# Editing a minibinder against a septum formation family protein

The target is a septum formation family protein from Nonomuraea.

Target sequence: MIRPSVVAACLLDPLTACTSDSAPPSAAAPASVSASVLPSPTAVSELPAGAERYDVSELRPGDCIDPIPETYEVTVVPCAEPHMAEFATTYVLPDGPYPGADMRRLAENGCLPRMRIKDGKRDAVALLGIGPTAAGWPLNRTMYCLAISVDGEKTTGRVVK

Starting binder sequence: MEFEFEYVLVLRRKKDEEDEEEEEEDEEIEALLKRLAEELGAEFDREEDDDYIYYTLTFDDFSGLLKFLKALKKNGFFARYSSFMIFDE

Co-folded model of the target and the binder:
């Protein structure tokens, strides 16, 4: 007798209880911007309507990202538009030596319990972590936890609470 | 010299019991994974402990990982995974 669907998966046993409700206020006081008359950067002509470029450190939970990042600068798009990923949260990696080969395990153990995914959507998402470089370690110990569709397709709408 | 951009997929399969016929199913699944990895240019590694068999696939870019997942689904398999990336500075 042959089992019809055998799926091997990464261990996903998220303890659903978040033990720390730390939402440090991002108290960025936006400077009131008096627009100077400046030539536009050339990169603006290639962005889709409603898309903006941000460093990963500027992301807020629920920001939708397309395409999949290739640098630490990402493109945020409206969540109603097709997108590859959604930013969920950050995780500060443990103090100590640069993780190296342990990076994936630490990302899984840190990100998965902290990601606030809407009820009924957890089985549809997988983790994509964006981690710090060895060169920036230990001053930068931040893992950025993104949700992507488990089947790798673009989606619309939100999955992050 | 190539950059160390790696997109890693780890598939884990629980070993149920000592079943000789289950061993044939394991070989069929493993052969499928190896064939797909070869077609997509991914590195394939197999490790085993008392409870689980682990298949680690390493891709040069995210597109290869996505194609592999689509190929698994096309063959009637669904995978759960986690991934990460670190960019050059």
């Amino acid at each position: 007798m042959i089992r019809p669907s055998v799926v091997a998966a990464c261990l996903l046993d998220p303890l659903t209880a978040c033990t720390s409700d730390s939402a440090p206020p991002s108290a960025a006081a936006p400077a009131s911007v008096s627009a100077s008359v400046l030539p536009s950067p050339t990169a603006v002509s290639e962005l889709p309507a409603g898309a903006e470029r941000y460093d990963v450190s500027e992301l807020r939970p629920g920001d939708c990202i397309d395409p999949i990042p290739e640098t630490y600068e990402v493109t945020v798009v409206p969540c109603a538009e097709p997108h590859m990923a959604e930013f969920a949260t950050t995780y500060v990696l443990p103090d100590g030596p640069y993780p190296g080969a342990d990076m994936r395990r630490l990302a899984e153990n840190g990100c998965l319990p902290r990601m606030r995914i809407k009820d009924g959507k957890r089985d549809a998402v997988a983790l994509l972590g964006i981690g710090p470089t060895a060169a920036g370690w230990p001053l930068n110990r931040t893992m950025y936890c993104l949700a992507i569709s488990v089947d790798g397709e673009k989606t619309t709408g939100r999955v992050v609470k | 010299m190539e950059f160390e951009f790696e997109y890693v997929l780890v598939l884990r399969r629980k070993k149920d019991e000592e079943d000789e016929e289950e061993e044939e199913e394991d070989e069929e699944i493993e052969a499928l994974l190896k064939r797909l990895a070869e077609e997509l240019g991914a590195e394939f590694d197999r490790e085993e402990d008392d409870d689980y068999i682990y298949y680690t696939l390493t891709f040069d870019d995210f597109s290869g990982l996505l194609k592999f997942l689509k190929a698994l689904k096309k063959n009637g398999f669904f995978a759960r995974y986690s991934s990460f990336m670190i960019f050059d500075e």

All structures and outcomes here are computed predictions, and nothing was measured in a laboratory.

## 1. Y55F

What happens when the binder's third strand loses a hydroxyl group through Y55F?

Result: Predicted binding is essentially unchanged. Neither version docks convincingly, so the starting design remains the running best.

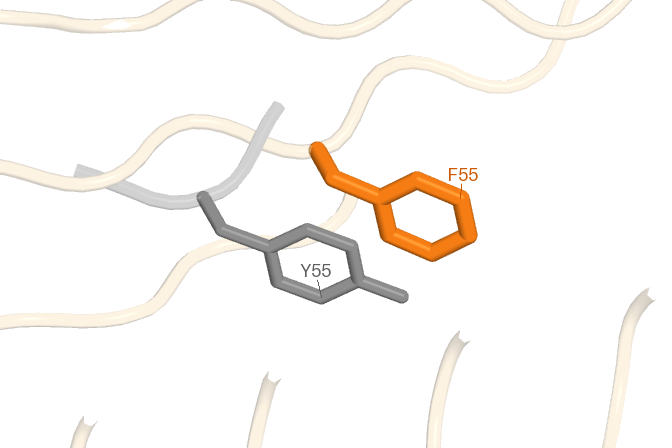
Y55F, with the old side chain gray and the new one orange; target residues, blue in these close-ups, are too distant to appear. The close-ups each come from a single predicted structure, whose polar contacts are dashed; the text counts only contacts that most of the models share.

## 2. D26E and K73L

How does the binder respond to D26E in its first helix and K73L in its second?

Result: The pair is predicted to impair binding and is dropped. With no reliable placement on the target, contacts cannot explain why.

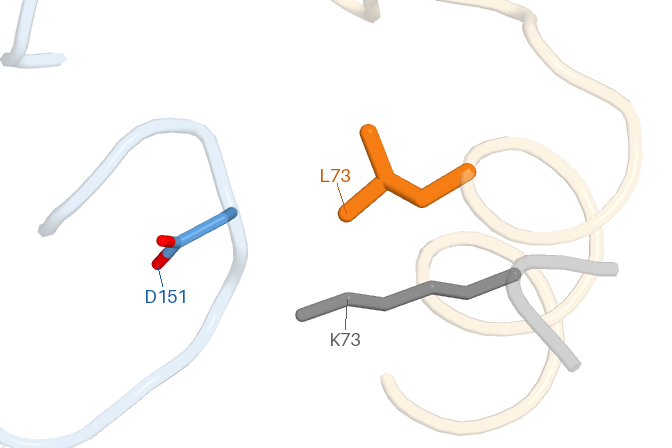
K73L with target Asp151.

## 3. K73Y, F78W and I86T

What follows from K73Y in the binder's second helix, F78W in a loop and I86T in its fourth strand?

Result: Predicted affinity falls. Docking remains uncertain, no single edit can be blamed, and none is kept.

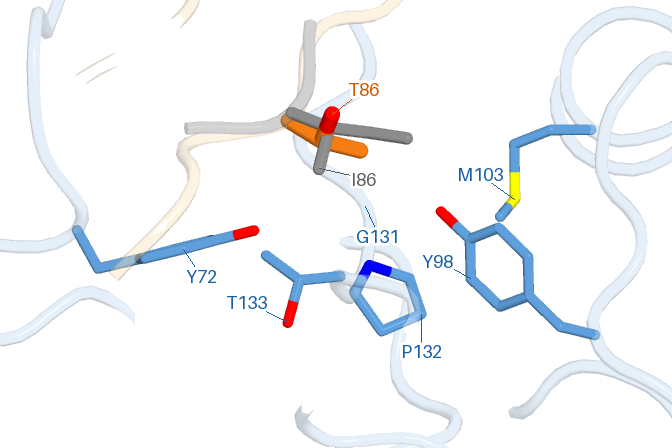
I86T with target residues including Met103, Gly131 and Pro132.

## 4. E25A and R80K

Does it matter if E25A removes a charge from the binder's first helix while R80K swaps basic residues in a loop?

Result: The edits are predicted to be tolerated, without benefit. This candidate also lacks a dependable pose, and the starting design stays.

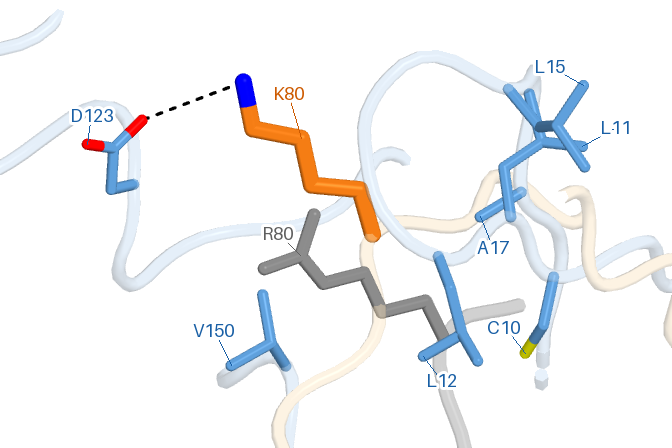
R80K with target residues including Leu11, Asp123 and Val150.

## 5. E22A, L66M and E89K

How does the binder fare with E22A and L66M in its helices and E89K at its C-terminus?

Result: This candidate is expected to be a weaker binder and is set aside. Its position is too uncertain to suggest a cause.

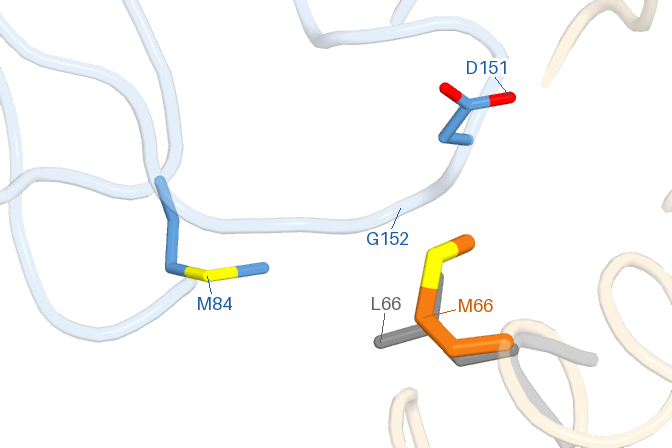
L66M with target Met84, Asp151 and Gly152.

## 6. E21D

What does shortening an acidic side chain with E21D do in the binder's first helix?

Result: Predicted affinity holds about level. The binder still has no settled place on the target, and the edit is not retained.

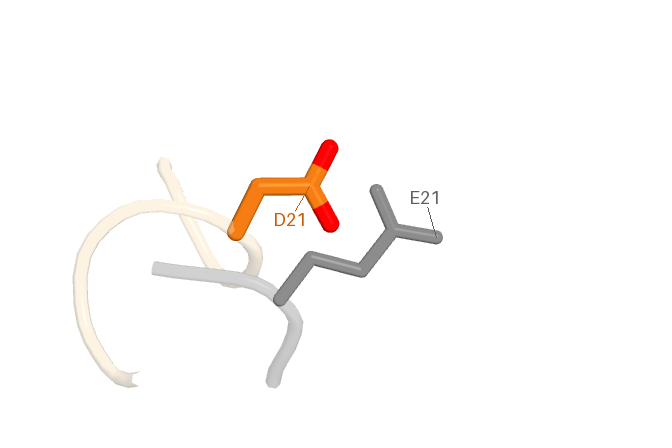
E21D, with the old binder laid onto the new pose and no target residue near enough to draw.

## 7. L66W

What is the effect of placing a bulky aromatic ring in the binder's second helix through L66W?

Result: The edit is predicted to be damaging, for reasons the uncertain docking leaves open. The starting design remains the running best.

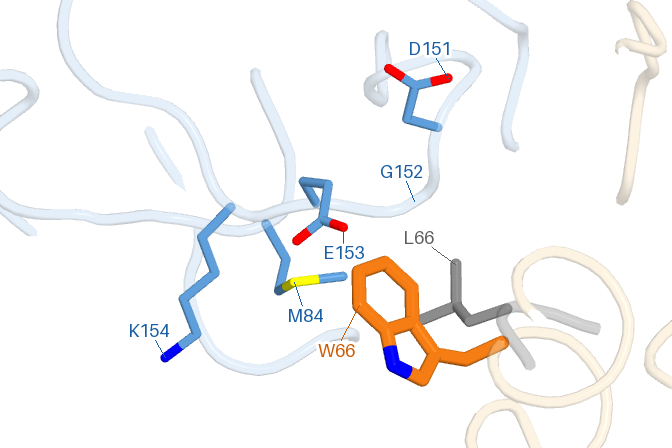
L66W with target residues including Met84, Asp151 and Gly152.

## 8. I86F

What happens when I86F puts an aromatic ring on the binder's fourth strand?

Result: The modelled interface improves greatly. A well-defined pose appears, with binder Phe86 resting against target Met103, Arg104 and Gly131. The flat ring probably covers the space beside the glycine and the nonpolar parts of those long side chains better than isoleucine can. This candidate becomes the running best.

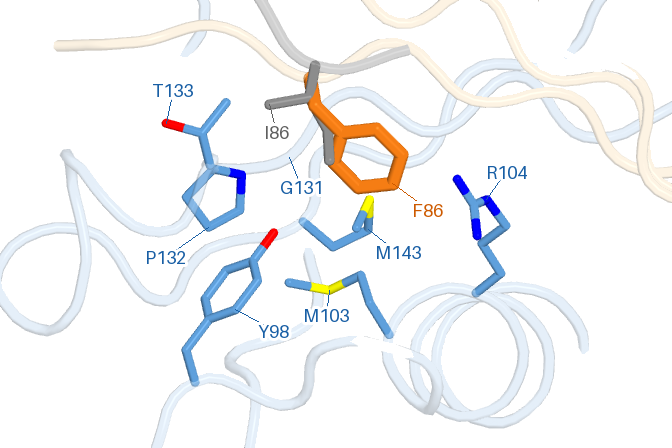
I86F with target residues including Met103, Arg104 and Gly131.

## 9. E25D, F62W and A79E

How do the binder's helix edits E25D and F62W combine with its loop edit A79E?

Result: Predicted affinity falls, and all are discarded. Binder Trp62 keeps the old contacts with target Ile68 and Met84 and reaches Gly152, while positions 25 and 79 make no lasting contact. The pose shifts: binder Glu47 replaces Glu6 as the salt-bridge partner of target Arg104, and binder Ser82 leaves target Leu127. The larger ring may force this shift, but it is not tested alone.

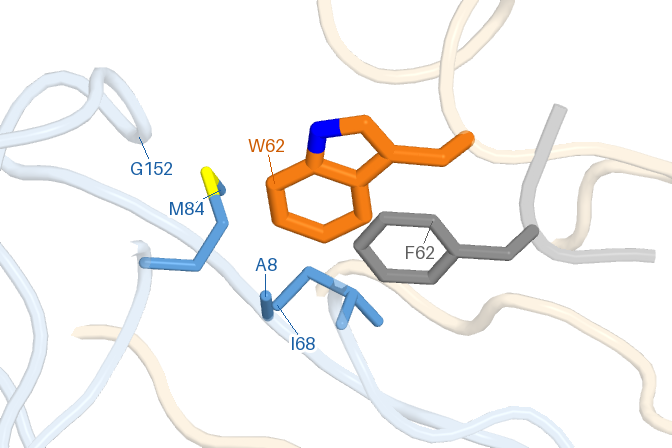
F62W with target residues including Ile68, Met84 and Gly152.

## 10. F87M

What comes of exchanging a ring for a flexible chain with F87M, in the binder's fourth strand?

Result: The edit is predicted to improve binding and joins the running best. Binder Met87 gives up the ring's contacts with target Pro69 and Ile130, but still lies against Glu70, Thr71 and Tyr72 and keeps its backbone hydrogen bonds to Tyr72 and Gly131. The pose adjusts, and binder Asp88 gains a hydrogen bond to the backbone of target Thr133. The slimmer side chain may let the strand settle more comfortably.

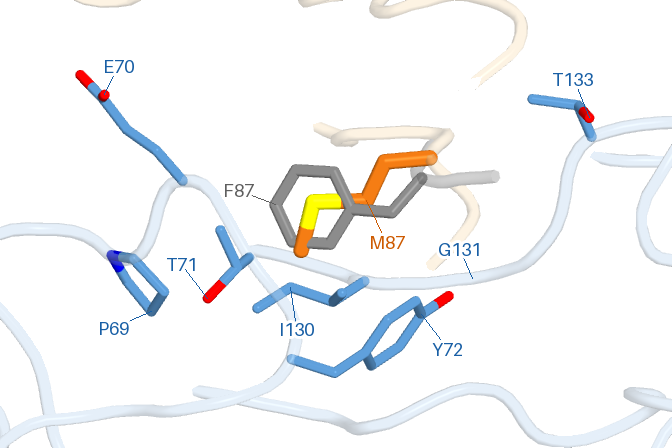
F87M with target residues including Glu70, Thr71 and Tyr72.

## 11. Y7M and L69Y

What if the binder loses a tyrosine from its first strand through Y7M and gains one in its second helix through L69Y?

Result: The modelled interface deteriorates sharply, and neither edit is kept. Binder Tyr7 only grazed target Pro69 and Glu70, as binder Leu69 did target Val150, Asp151 and Gly152, yet the defined pose disappears. Such light contacts do not explain the loss, though crowding or disturbed folding might.

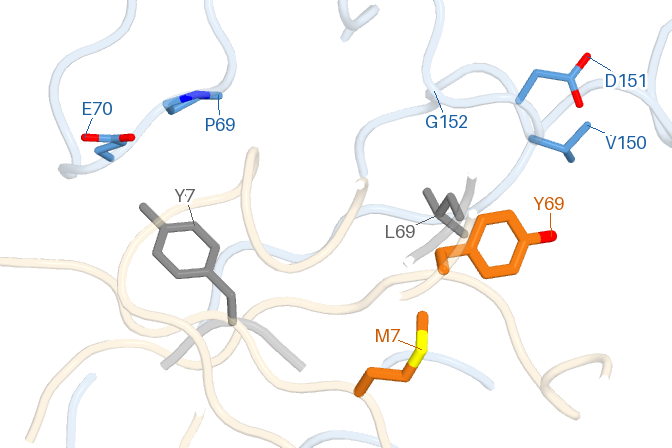
L69Y and Y7M with target Pro69, Glu70, Val150, Asp151 and Gly152.

## 12. Y81I

How does Y81I play out in the loop before the binder's fourth strand?

Result: Predicted affinity falls steeply, so Tyr81 stays. The tyrosine lay against target Ala126 and Val150 and hydrogen-bonded to the backbone of Ser149 and Val150. Isoleucine merely brushes target Ala126 and Leu127, suggesting that this site needs the tyrosine's reach and hydroxyl.

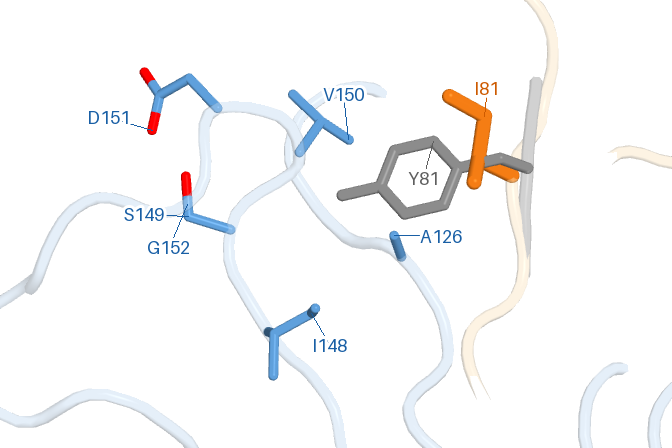
Y81I with target residues including Ala126, Ser149 and Val150.

## 13. E4D, V10T and F86Q

What do E4D near the binder's N-terminus, V10T in its first strand and F86Q in its fourth do together?

Result: This candidate is expected to be a far weaker binder and is dropped. It no longer docks reliably. Binder Glu4 had only skimmed target Thr133, but Val10 and Phe86 both leaned on target Arg104, and both become polar. Given candidate 8, losing the ring is the likeliest cause, though it is not isolated here.

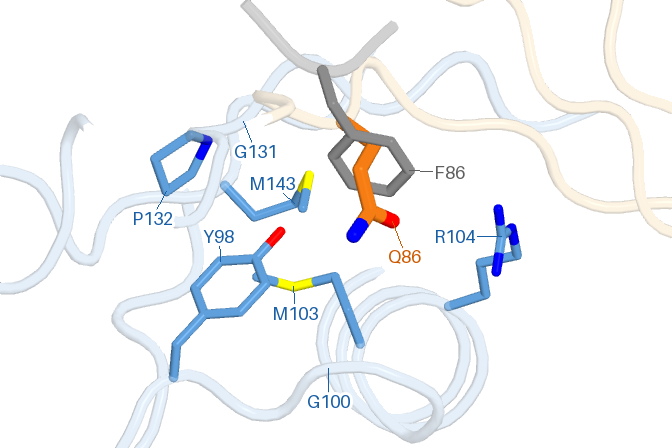
F86Q laid onto the earlier design's pose, with target residues including Met103, Arg104 and Gly131.

## 14. F3M and D88E

What is the outcome of editing both ends of the binder with F3M and D88E?

Result: The pair is predicted to be damaging and is not carried forward. Binder Met3 and Phe5 gain contact with target Tyr72, but Glu88 loses the aspartate's hydrogen bonds to target Thr133 and Gly136. In the shifted pose, binder Met87 also loses its contacts with target Glu70 and Thr71 and its bond to Tyr72. The N-terminal gains apparently fail to offset these losses.

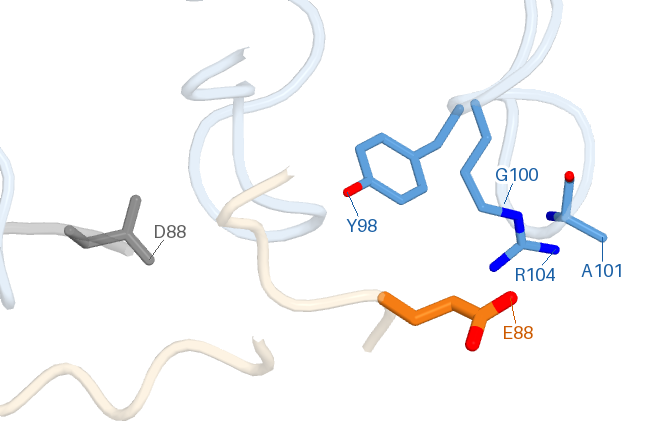
D88E, with the old binder laid onto the new pose and target Tyr98, Gly100, Ala101 and Arg104 drawn.

## 15. S83V

What happens when S83V makes a small residue in the binder's fourth strand nonpolar?

Result: The edit is predicted to impair binding, so the running best keeps serine. Either residue pairs its backbone with target Leu127 and Gly129. Valine adds contact with target Leu128 but lacks serine's side-chain hydrogen bond to the Leu127 backbone, apparently a poor trade in this setting.

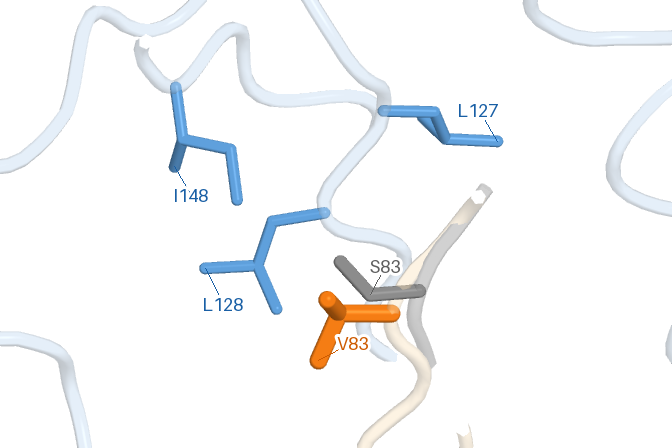
S83V with target Leu127, Leu128 and Ile148.

## 16. F62L, M85L and E89R

How does the binder take F62L in its second helix, M85L in its fourth strand and a C-terminal charge reversal, E89R?

Result: Predicted affinity rises, and all three edits enter the running best. Binder Glu89 sat near the like charge of target Asp55, whereas Arg89 forms a salt bridge with it, hydrogen-bonds to Tyr144 and stays against Tyr72. Relieving that repulsion is a plausible explanation, although the edits are not separated.

Binder Leu62 keeps target Ile68 and trades Met84 for Glu70. Binder Leu85 loses the methionine's side-chain contacts but preserves backbone pairing with target Gly129 and Gly131. Elsewhere, binder Tyr7 gains a hydrogen bond to target Glu70 and binder Phe86 reaches target Met143, while binder Asp88 loses its bonds to the target's backbone.

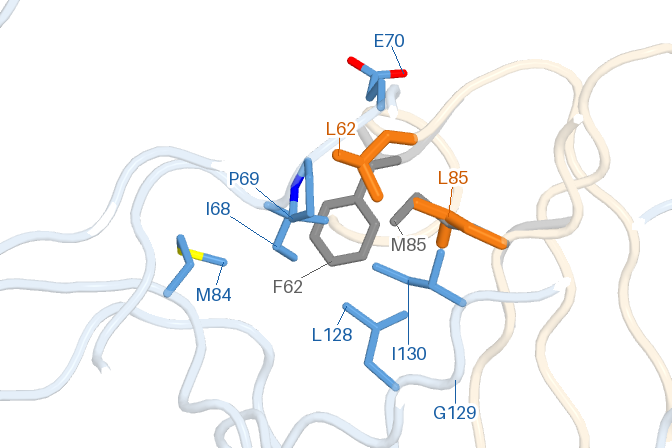
M85L and F62L with target residues including Ile68, Glu70, Met84 and Gly129.

## 17. Y7E

What does Y7E do by putting an acid in the binder's first strand?

Result: The modelled interface deteriorates severely, and Tyr7 is retained. Its hydrogen bond to target Glu70 vanishes, and binder Phe86 loses touch with target Met143. Glutamate finds no stable partner and is probably repelled by the target's Glu70.

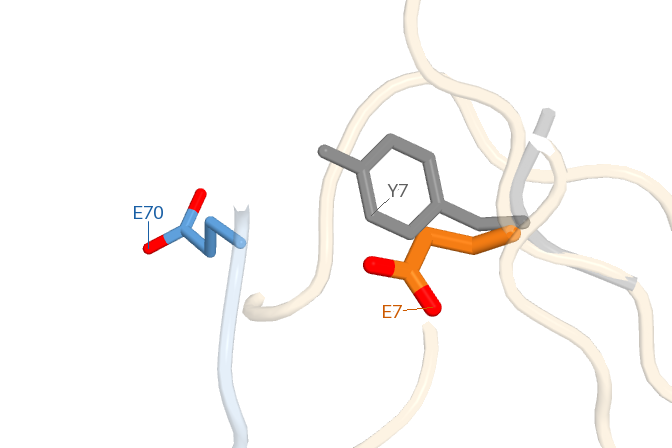
Y7E with target Glu70.

## 18. L69M and S83V

What follows when L69M, in the binder's second helix, accompanies S83V in its fourth strand?

Result: The combination is predicted to be advantageous, and both edits are kept. Binder Met69 settles against target Ile148 and Gly152, where leucine only skimmed the nearby loop. Binder Val83 again trades a side-chain hydrogen bond for contact with target Leu128. Binder Arg12 gains a hydrogen bond to target Asn109, while binder Tyr81 loses its bond to target Ser149 and its side-chain contact with Val150.

S83V alone was unfavorable in candidate 15. Met69 may outweigh its cost or complement it, but the background has also changed, so credit remains uncertain.

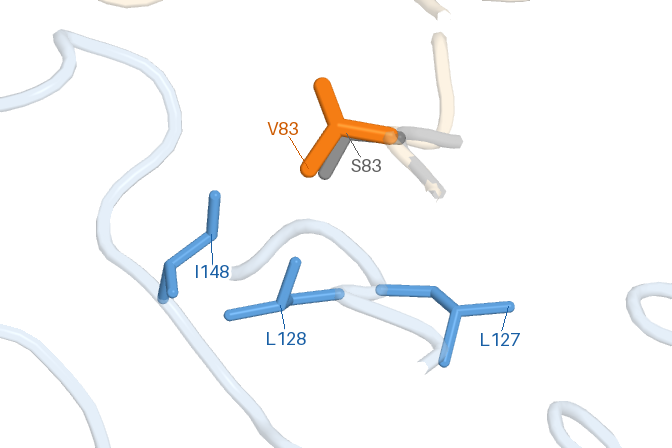
S83V with target Leu127, Leu128 and Ile148.

## What this target wants from a binder

Candidate 18 is the best overall, with predicted binding far better than at the start. It carries F62L, L69M, S83V, M85L, I86F, F87M and E89R.

Final binder sequence: MEFEFEYVLVLRRKKDEEDEEEEEEDEEIEALLKRLAEELGAEFDREEDDDYIYYTLTFDDLSGLLKFMKALKKNGFFARYSVFLFMDR

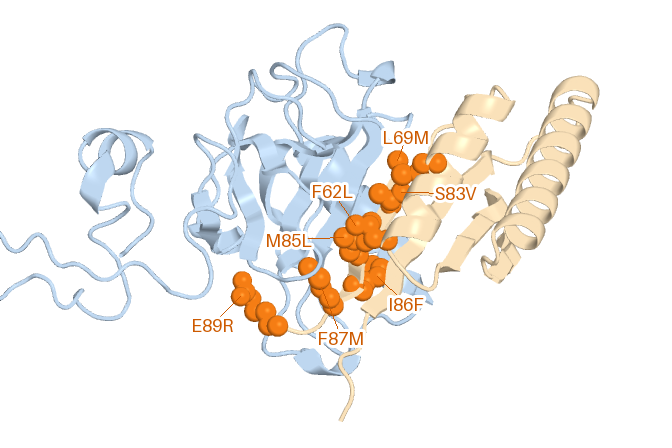
The final complex, with the target pale blue, the binder pale orange and side chains that differ from the start as orange spheres.

The predictions favor a binder strand, residues 83 to 87, whose backbone pairs with target Leu127, Gly129 and Gly131 and whose side chains are nonpolar. The clearest preference is for phenylalanine at binder position 86, against target Met103, Arg104 and Met143, with flexible methionine at 87. Binder Phe84 covers target Ala107 and Leu127, while Val83 and, in this final model, Leu85 meet target Leu128.

Around that strand, the models favor binder Tyr81 bonding to the backbone of target Val150 and binder Tyr7 bonding to target Glu70. Leu62, Met69 and Asp88 also suit the binder, though none is tested alone. Charges are complementary, with binder Arg89, Glu6, Arg12 and Lys73 facing target Asp55, Arg104, Glu108 and Asp151, respectively.

The predictions argue against an acid at binder position 7, isoleucine at 81, and valine at 83 as a lone edit to the earlier design. Less certainly, because other edits came with them, they disfavor a polar residue at 86, glutamate at 88, tryptophan at 62 and tyrosine at 69.